# Nanobody Substitutions Against an RES Domain-Containing Protein from Balneolaceae

Target, an RES domain-containing protein from Balneolaceae: MEVFRITKSSYSRDLNGEGARRHGGRWNAVGTPMLYTSEHESLAALEVLAHISLASAPDDLALVAIHIPNPGKPRIIRPEQLPDHWRSYPASDELAEMGTQWIQSQDSLLLKVPSVLIPSEWNILINPGHPDFDTIDIREVRPFQFDDRLRN

Starting nanobody (VHH), numbered sequentially from its first residue: QVQLQESGGGLVQPGGSLRLSCSASGSISNILFLGWYRQALGKQRELVANIAIDGSTNYIDSVKGRFTISRDNAKNMVYLQMNSLKPEDTAVYFCNALGVLRVRSLKFKSYWGQGTQVTVSS

Folding the sequences together gives this model.
């Protein structure tokens, strides 16, 4: 199984979920490490683009392809199981609590969640504290740039 | 298909204020950014401000501290509050939306309003 993440080149080798631990995210409380990835490169790019200023888009982004040899049985959260406001901005604390409890449970290596941007597609959350985490590896790291027409 | 309609332009004295509004309708579920561009006579169209789906904002340096962009997701509206207006702010102001046309190939499309004239003169 392969999953994808776009981040600054300086962080491209960091799989420990430290950024999410420090800042919190949609699916994790502050203090809980979580590695956010996407099922597709295009979805990973879209997730980054939703936060970037088009006028000052970074030129130091990297695509990270992560290989998961033993994904097991991922936990899946379907849109029907989520509160009505699950796509809101700012993010609901309910989602962060759900993801944090999943991390703490050690239930699975992977959690599949719907993308707020494209709800029919999946983001893949990885528990850095799971026993099988050390089996995952980086398949590829390469420079990533958005199309120049988006930089205005 | 997205349709954008601007309002709120007009004539104002230097130091004055205007609030531009833009109503978005149509297939808006894939819109990443809403924003404002302007085009002064004889110049290229330039970004003024945009706001991402997560509420993150961006401004060009010449308007920082004077202009404020905001969005109302429930009403599908974007606003530009323009304070301390200067003659160099005179332009046609366009509402813009950047949407995803095809996710897998990262194809995007810009949608544009008709524009509203802002004139700052003594």
């Amino acid at each position: 199984m392969e999953v994808f993440r776009i981040t600054k080149s300086s962080y491209s080798r960091d799989l420990n979920g430290e950024g999410a631990r420090r800042h919190g995210g949609r699916w994790n409380a502050v203090g809980t490490p979580m590695l956010y990835t996407s099922e597709h490169e295009s979805l990973a790019a879209l997730e980054v683009l939703a936060h970037i200023s088009l006028a000052s888009a970074p030129d130091d982004l990297a695509l990270v392809a992560i290989h998961i040899p033993n994904p097991g049985k991922p936990r899946i959260i379907r849109p029907e199981q989520l509160p009505d406001h699950w796509r809101s901005y700012p993010a609901s604390d309910e989602l962060a609590e759900m993801g944090t409890q999943w991390i703490q449970s050690q239930d699975s290596l992977l959690l599949k969640v719907p993308s707020v941007l494209i709800p029919s597609e999946w983001n893949i959350l990885i528990n850095p504290g799971h026993p099988d985490f050390d089996t995952i590896d980086i398949r590829e790291v390469r420079p990533f740039q958005f199309d120049d027409r988006l930089r205005n | 298909q997205v349709q954008l309609q601007e309002s709120g332009g007009g004539l104002v004295q230097p130091g004055g204020s205007l609030r531009l509004s833009c109503s978005a309708s149509g297939s808006i579920s894939n819109i990443l950014f809403l924003g404002w561009y302007r085009q002064a006579l004889g110049k290229q169209r330039e970004l003024v401000a945009n706001i991402a789906i997560d509420g993150s904002t961006n401004y060009i340096d010449s308007v920082k501290g004077r202009f404020t962009i905001s969005r109302d997701n429930a009403k599908n509206m974007v606003y530009l509050q323009m304070n301390s207006l200067k003659p160099e702010d005179t332009a046609v102001y366009f509402c813009n939306a950047l949407g995803v046309l095809r996710v897998r190939s990262l194809k995007f499309k810009s949608y544009w309003g008709q524009g509203t004239q802002v004139t700052v003169s003594s």

Structures and outcomes alike are computed, not measured: each variant is judged on a predicted model of the complex and on how favorable its interface looks there.

## Across the three loops: positions 30, 33, 53, 98 and 104

The first variant joins N30D in CDR1 to L98F in CDR3. It comes out behind the starting design in the prediction, so that design remains the current lead. Neither binder is placed reliably on the target, so no contacts are available to explain the result. Asp30 brings a negative charge where Asn30 is neutral, and Phe98 puts an aromatic ring where Leu98 is aliphatic, but the pair cannot be separated.

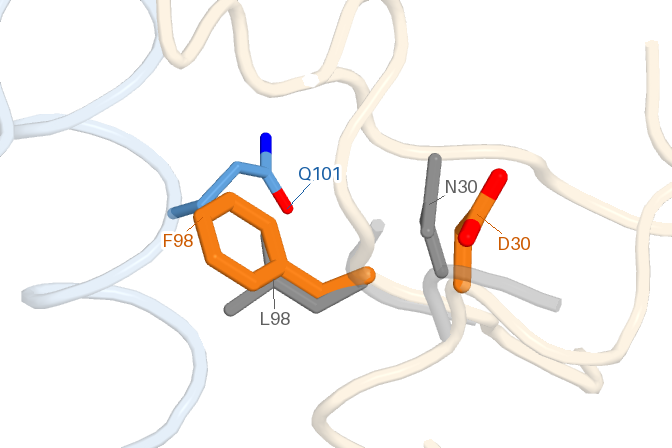
Close-up of N30D/L98F, with the old binder laid onto the new pose: old side chains in gray, new ones in orange, and the target's Gln101 in blue. Only one of the repeated predictions is pictured each time, with dashes for its possible hydrogen bonds; the text follows the consensus of the predictions, so the two can differ.

The next variant combines I53S in CDR2 with R104Y in CDR3. It is a poorer predicted binder than the current lead, which is kept. The models again give no dependable placement before or after. Ser53 is smaller and more polar than Ile53, and Tyr104 lacks the positive charge of Arg104; either loss might contribute.

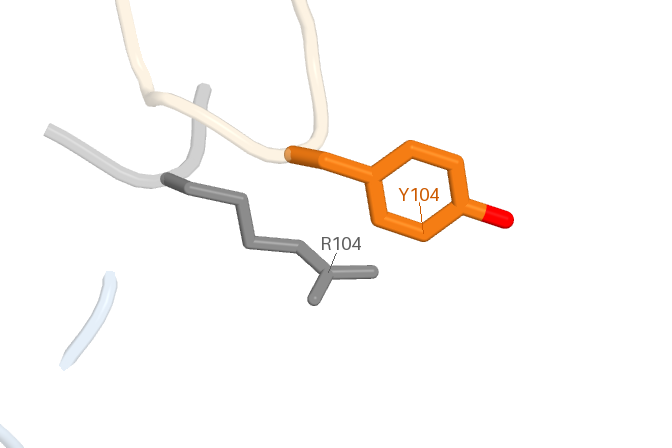
Close-up of I53S/R104Y at position 104, with the old binder laid onto the new pose and no target residue close enough to be drawn.

R104S tests position 104 alone. The modelled interaction gets weaker, and the lead is unchanged. With no trustworthy contacts on either side of the comparison, the cause stays open, though the substitution does remove both the length and the positive charge of Arg104.

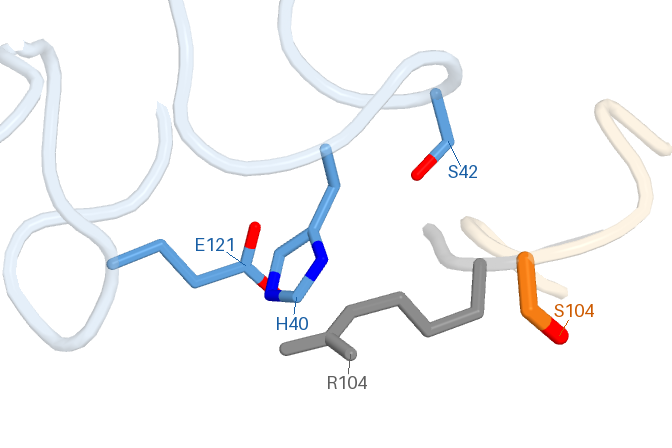
Close-up of R104S, with the target's His40, Ser42 and Glu121.

Another variant pairs F33R in CDR1 with I53G in CDR2. It falls behind the current lead in the prediction and is not carried forward. The binding position is uncertain in both models. Arg33 places a charge where Phe33 is hydrophobic, while Gly53 removes a hydrophobic side chain altogether, so a loss of greasy surface is a plausible but unproven reason.

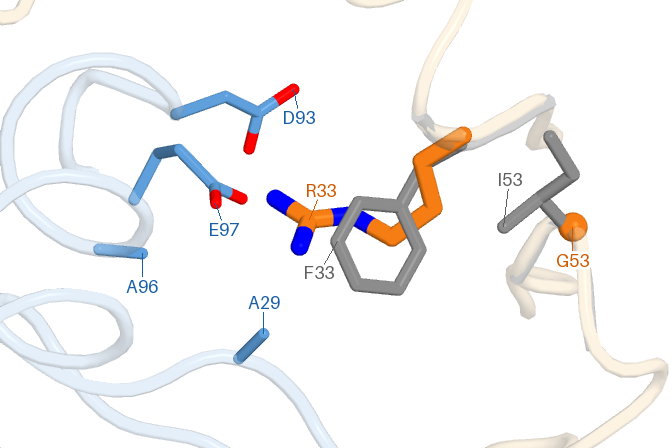
Close-up of F33R/I53G, with the old binder laid onto the new pose and the target's Ala29, Asp93, Ala96 and Glu97.

## CDR3 and its neighbors: positions 30, 56, 58, 104, 106 and 108

F108Q is a single substitution late in CDR3. It makes a poorer predicted binder, and Phe108 stays. No reliable contacts exist for either residue at this stage. Gln108 is polar where Phe108 is aromatic and hydrophobic, which may be what the prediction disfavors.

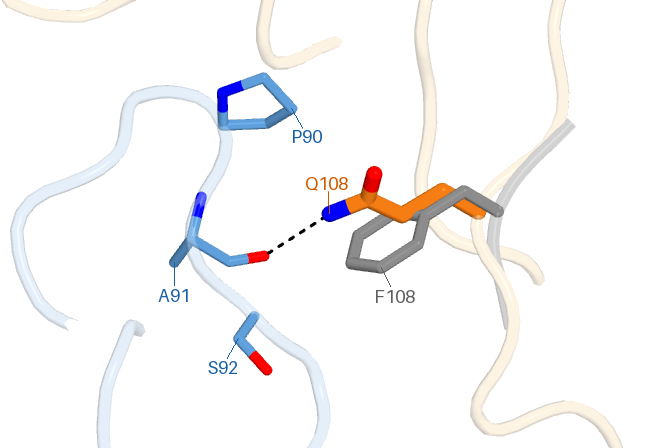
Close-up of F108Q, with the old binder laid onto the new pose and the target's Pro90, Ala91 and Ser92.

N30A and R104L are tried together, in CDR1 and CDR3. The variant comes out behind, leaving the lead as it was. The models do not settle where either residue sits against the target. Both substitutions trade a polar or charged side chain for a hydrophobic one, and their effects cannot be told apart.

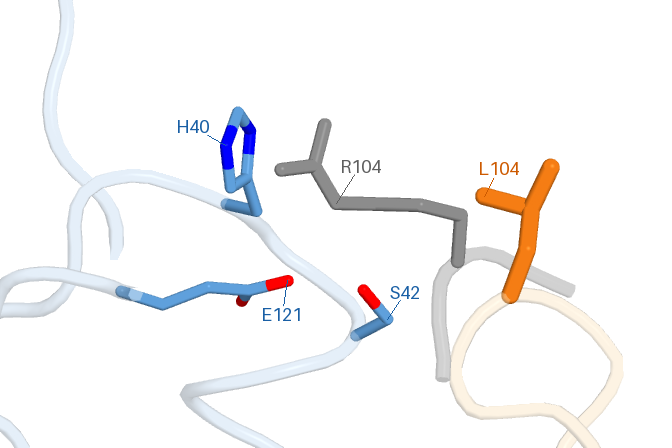
Close-up of N30A/R104L at position 104, with the target's His40, Ser42 and Glu121.

N58T in CDR2 is combined with L106V in CDR3. The modelled interaction is weaker than that of the current lead, which is retained. Both changes are modest: Thr58 is still polar and uncharged, and Val106 is still aliphatic but smaller than Leu106. Without a dependable placement, the contacts do not explain the loss.

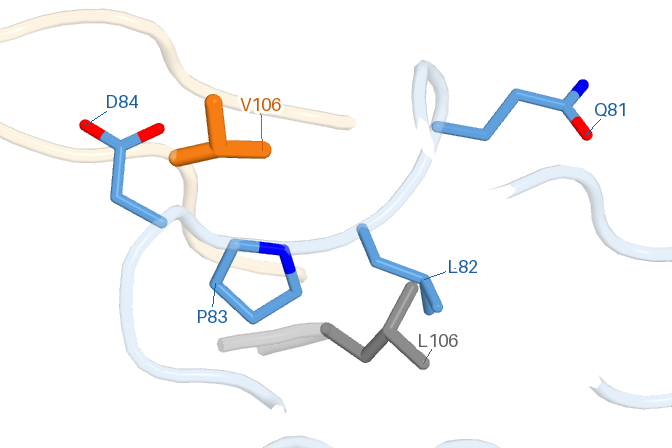
Close-up of N58T/L106V at position 106, with the old binder laid onto the new pose and the target's Gln81, Leu82, Pro83 and Asp84.

S56F in CDR2 is paired with F108L in CDR3. This variant is a better predicted binder and becomes the current lead, carrying Phe56 and Leu108. The model now shows a usable interface: Phe56 rests against the target's His51 and Tyr89, and Leu108 against its Leu150. Neither Ser56 nor Phe108 has reliable contacts to compare. An aromatic side chain beside His51 and Tyr89 is chemically sensible, but the gain belongs to the pair.

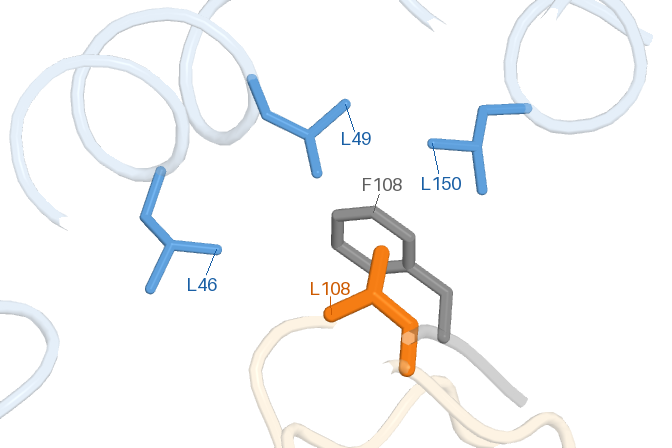
Close-up of S56F/F108L at position 108, with the target's Leu46, Leu49 and Leu150.

## CDR1 beside the leucine patch: positions 32 and 33, with position 104

F33L in CDR1 is joined to R104L in CDR3. The prediction rates the variant level with the current lead, so it is not adopted. Leu33 only grazes the target's Leu49 and Ala50, where Phe33 sits firmly against both. Leu104 keeps contact with the target's His40 but gives up a hydrogen bond to it and a salt bridge with Glu121. Meanwhile, the binder's Leu32 gains contact with Ala50 and its Leu98 with Leu49. These gains and losses may offset each other.

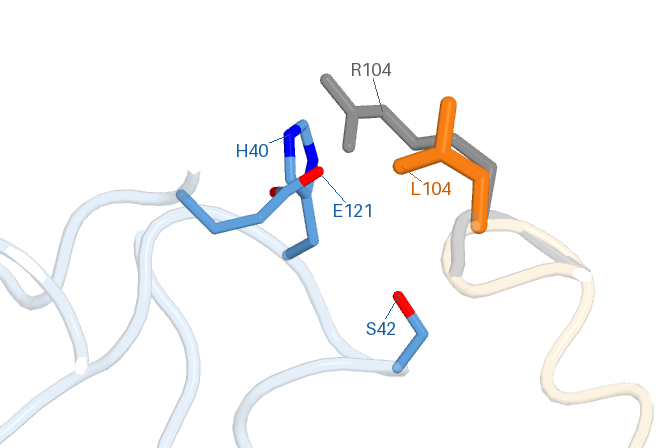
Close-up of F33L/R104L at position 104, with the target's His40, Ser42 and Glu121.

L32M and F33V change two adjacent CDR1 residues. The outcome is again essentially unchanged, and the lead holds. Met32 contacts the target's Leu46 and Leu117 more firmly than Leu32 does, but loses a light touch on Leu49. Val33 leaves Leu49 and only brushes Ala50. The binder's Leu98 picks up Leu49. Val33 is smaller than Phe33, so reduced contact there may cancel what is gained nearby.

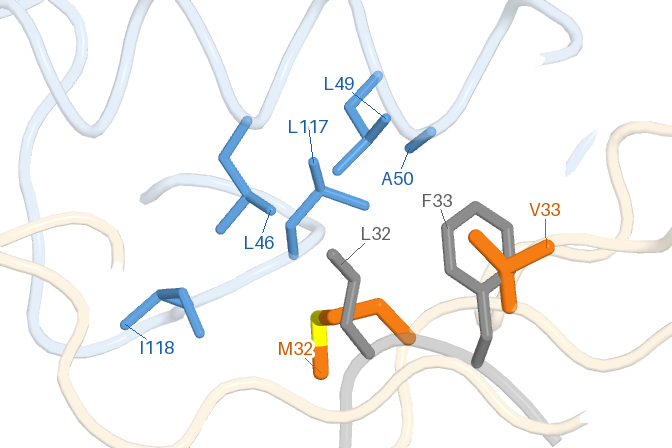
Close-up of L32M/F33V, with the target's Leu46, Leu49, Ala50, Leu117 and Ile118.

F33L is made alone. It comes out ahead in the prediction, and Leu33 joins Phe56 and Leu108 in the current lead. Leu33 keeps the target's Ala50 but gives up the contact Phe33 has with Leu49. Around it, the binder's Leu32 gains Ala50 and its Leu98 gains Leu49. A likely reading is that the smaller side chain lets neighboring leucines share this hydrophobic surface.

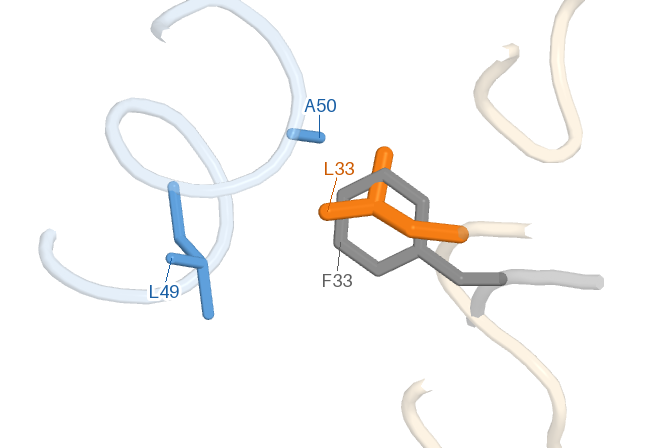
Close-up of F33L, with the target's Leu49 and Ala50.

## CDR2 and the end of CDR3: positions 56, 108 and 110

F56S and L108F together put back the starting residues at these two positions while keeping Leu33. The variant falls far behind the current lead and is dropped. Phe56's contacts with the target's His51 and Tyr89 disappear, as does Leu108's with Leu150, and the model no longer places the binder reliably. Ser56 is too small and polar to replace an aromatic contact, which probably contributes, but the two reversals are not separated.

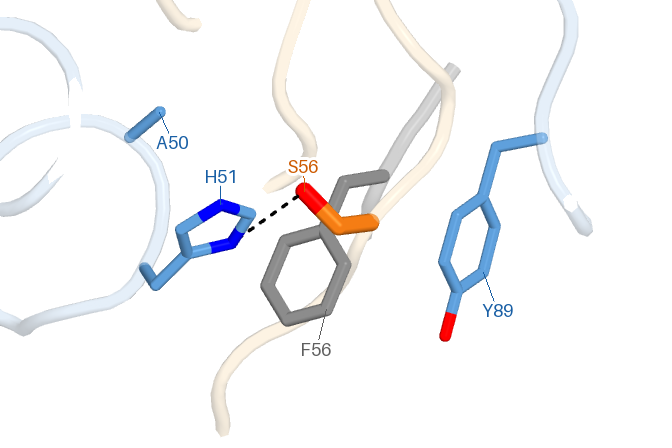
Close-up of F56S/L108F at position 56, with the target's Ala50, His51 and Tyr89.

F56Y is combined with S110L near the end of CDR3. The modelled interaction gets stronger, and both substitutions enter the current lead. Tyr56 keeps the same two partners as Phe56, the target's His51 and Tyr89. Leu110 reaches Leu150, where Ser110 has no lasting contact, and the binder's Leu33 regains Leu49. The added hydrophobic contact from Leu110 is a reasonable explanation, although F56Y is not tested apart from it.

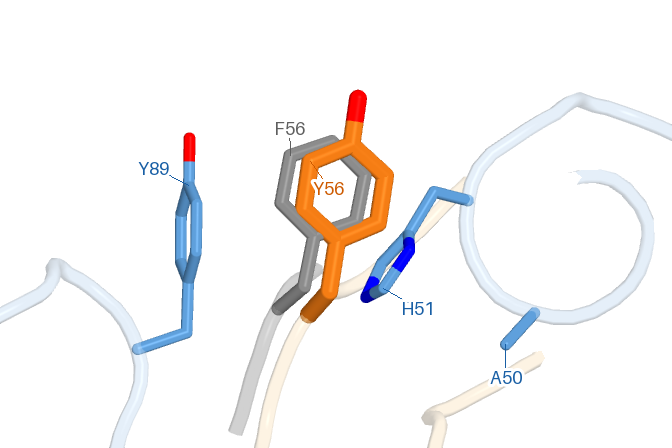
Close-up of F56Y/S110L at position 56, with the target's Ala50, His51 and Tyr89.

L108F and L110S change both CDR3 residues that meet the target's Leu150. The result is a much poorer predicted binder, and the lead is unchanged. Phe108 actually touches more of the target than Leu108, reaching Leu46 and Leu49 as well as Leu150. Ser110, however, loses its contact, and so do three binder neighbors: Leu33 and Leu98 both leave Leu49, and Val100 leaves Leu46. The bulkier aromatic ring may crowd out these smaller hydrophobic residues.

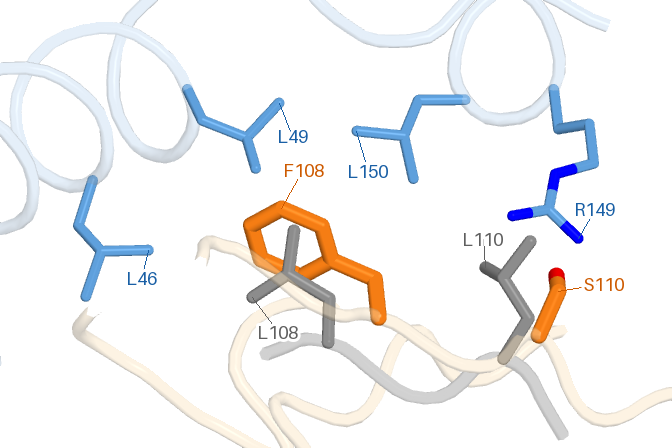
Close-up of L108F/L110S, with the target's Leu46, Leu49, Arg149 and Leu150.

## CDR2 and the CDR3 leucines: positions 53, 56, 58, 98 and 106

I53V and N58D are introduced together in CDR2. The variant comes out far behind, and neither is kept. The binder shifts on the target. Val53 meets Ala50 and Tyr89 in place of Ile53's partner, Leu117. Asp58 forms hydrogen bonds to the target's Ser53 and Ser56, where Asn58 simply rests against Ser53. Elsewhere, the binder's Asp54 loses its salt bridge with Arg26, and Leu32 and Leu33 lose Leu117 and Leu49. The new negative charge at position 58 has no positive partner in the model, a possible reason for the shift.

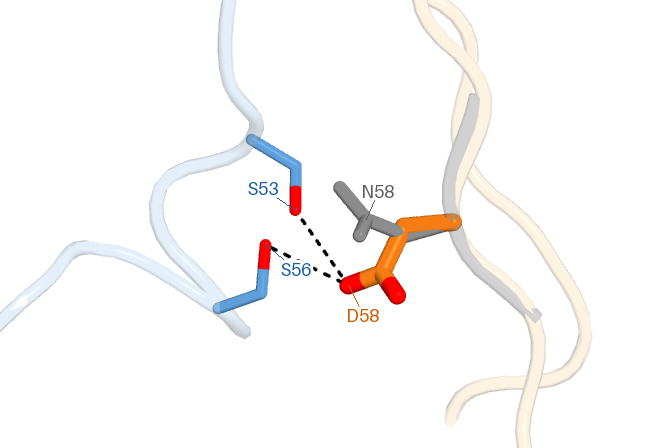
Close-up of I53V/N58D at position 58, with the old binder laid onto the new pose and the target's Ser53 and Ser56.

L98M and L106F alter two CDR3 leucines. This is a far poorer predicted binder, so both leucines remain. In the lead, Leu98 lies against the target's Leu49 and Leu150, and Leu106 against Ser42, Ala45 and Leu46. In the variant, neither position has a trustworthy placement. Met and Phe are both hydrophobic, so the loss may come from size and shape rather than polarity.

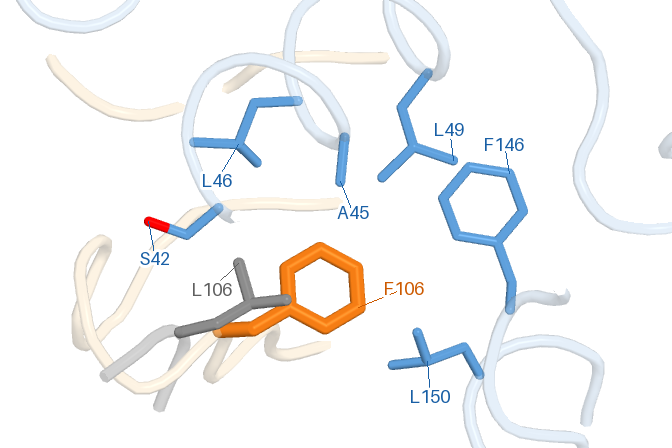
Close-up of L98M/L106F at position 106, with the target's Ser42, Ala45, Leu46, Leu49, Phe146 and Leu150.

N58D is made alone. The prediction weakens greatly, and Asn58 stays. Asp58 still contacts the target's Ser53 and adds a hydrogen bond to Ser56, yet the binder shifts again. Asp54 loses Arg26 and Leu33 loses Leu49, while Ile53 turns to Ala50 and Tyr89. As before, an unpaired negative charge could be responsible; what is clear is that this substitution suffices for a large predicted loss without any change at position 53.

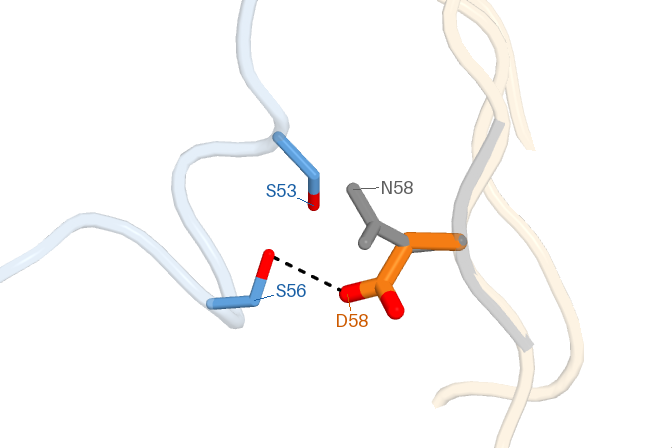
Close-up of N58D, with the old binder laid onto the new pose and the target's Ser53 and Ser56.

Y56F is tried alongside N58D. The variant lands far behind the current lead and is not carried forward. Phe56 keeps the target's His51 but meets Ile52 instead of Tyr89. Asp58 contacts Ser53 and hydrogen-bonds to Ser56, and the salt bridge between the binder's Asp54 and Arg26 is lost in another shifted pose. Since N58D alone already brings a large loss, these results do not show what Y56F adds.

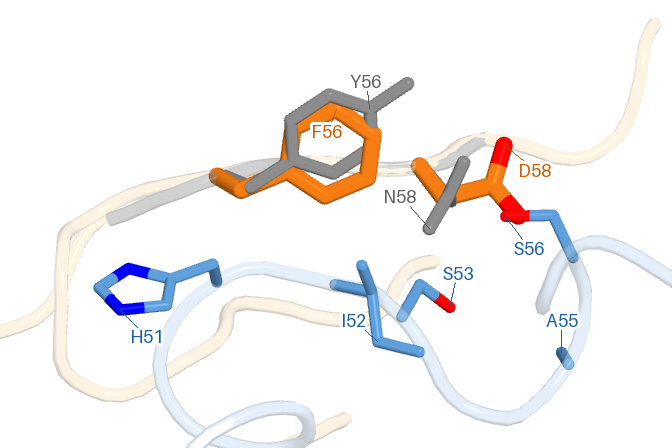
Close-up of Y56F/N58D, with the old binder laid onto the new pose and the target's His51, Ile52, Ser53, Ala55 and Ser56.

## The complete interface

The best design overall is the one carrying F33L/S56Y/F108L/S110L relative to the start. It is a far better predicted binder than the starting design, and its modelled interface is moderately confident.

Best design: QVQLQESGGGLVQPGGSLRLSCSASGSISNILLLGWYRQALGKQRELVANIAIDGYTNYIDSVKGRFTISRDNAKNMVYLQMNSLKPEDTAVYFCNALGVLRVRSLKLKLYWGQGTQVTVSS

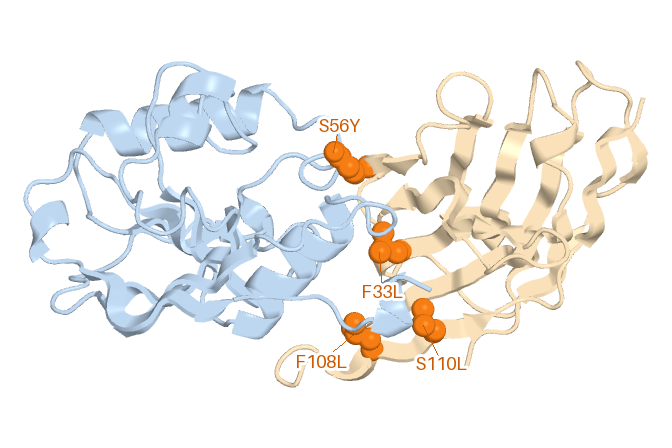
The whole final complex, with the target in pale blue, the binder in pale orange, and the side chains that differ from the start as orange spheres.

## What this target wants from a binder

The predictions favor a hydrophobic core built mainly from leucines. In the best model, the binder's Leu32, Leu33, Leu98, Val100, Leu106, Leu108 and Leu110 cover a target patch centered on Leu46, Leu49 and Leu150. Size matters as well as greasiness. At position 33, leucine alone is predicted to improve on phenylalanine. At 108, glutamine alone does worse than phenylalanine in the starting design, while leucine appears in the improved designs. Returning to phenylalanine there coincides with large losses, though always with a second change. Leucines at 98 and 106 are worth keeping, since every replacement tried comes out behind, but only in pairs. Leucine at 110 looks useful, also without an isolated test.

Position 56 seems to want an aromatic side chain to meet the target's His51 and Tyr89. Phenylalanine and tyrosine both make this contact, and a return to serine accompanies a large predicted loss, though again as part of a pair.

Charge needs a partner. Arg104 faces the target's Glu121 and His40. Serine there is predicted to be worse on its own, and adding R104L to F33L removes the advantage F33L shows alone. Asp54 pairs with Arg26 and is never changed directly, but that salt bridge disappears in every variant with N58D. Position 58 should stay neutral: aspartate alone is enough for a large predicted loss, despite its new hydrogen bond. Threonine there is tried only with L106V, so its own effect is unknown.

Isoleucine at 53 is a sensible default beside Leu117, but its replacements are never isolated. Position 30 is less clear still, with no contact in the best model and only paired tests. For a new binder, the predictions favor keeping the leucine core, an aromatic residue at 56 and the paired charges at 54 and 104, while avoiding a negative charge at 58, polar side chains at 108 and bulky changes within the core.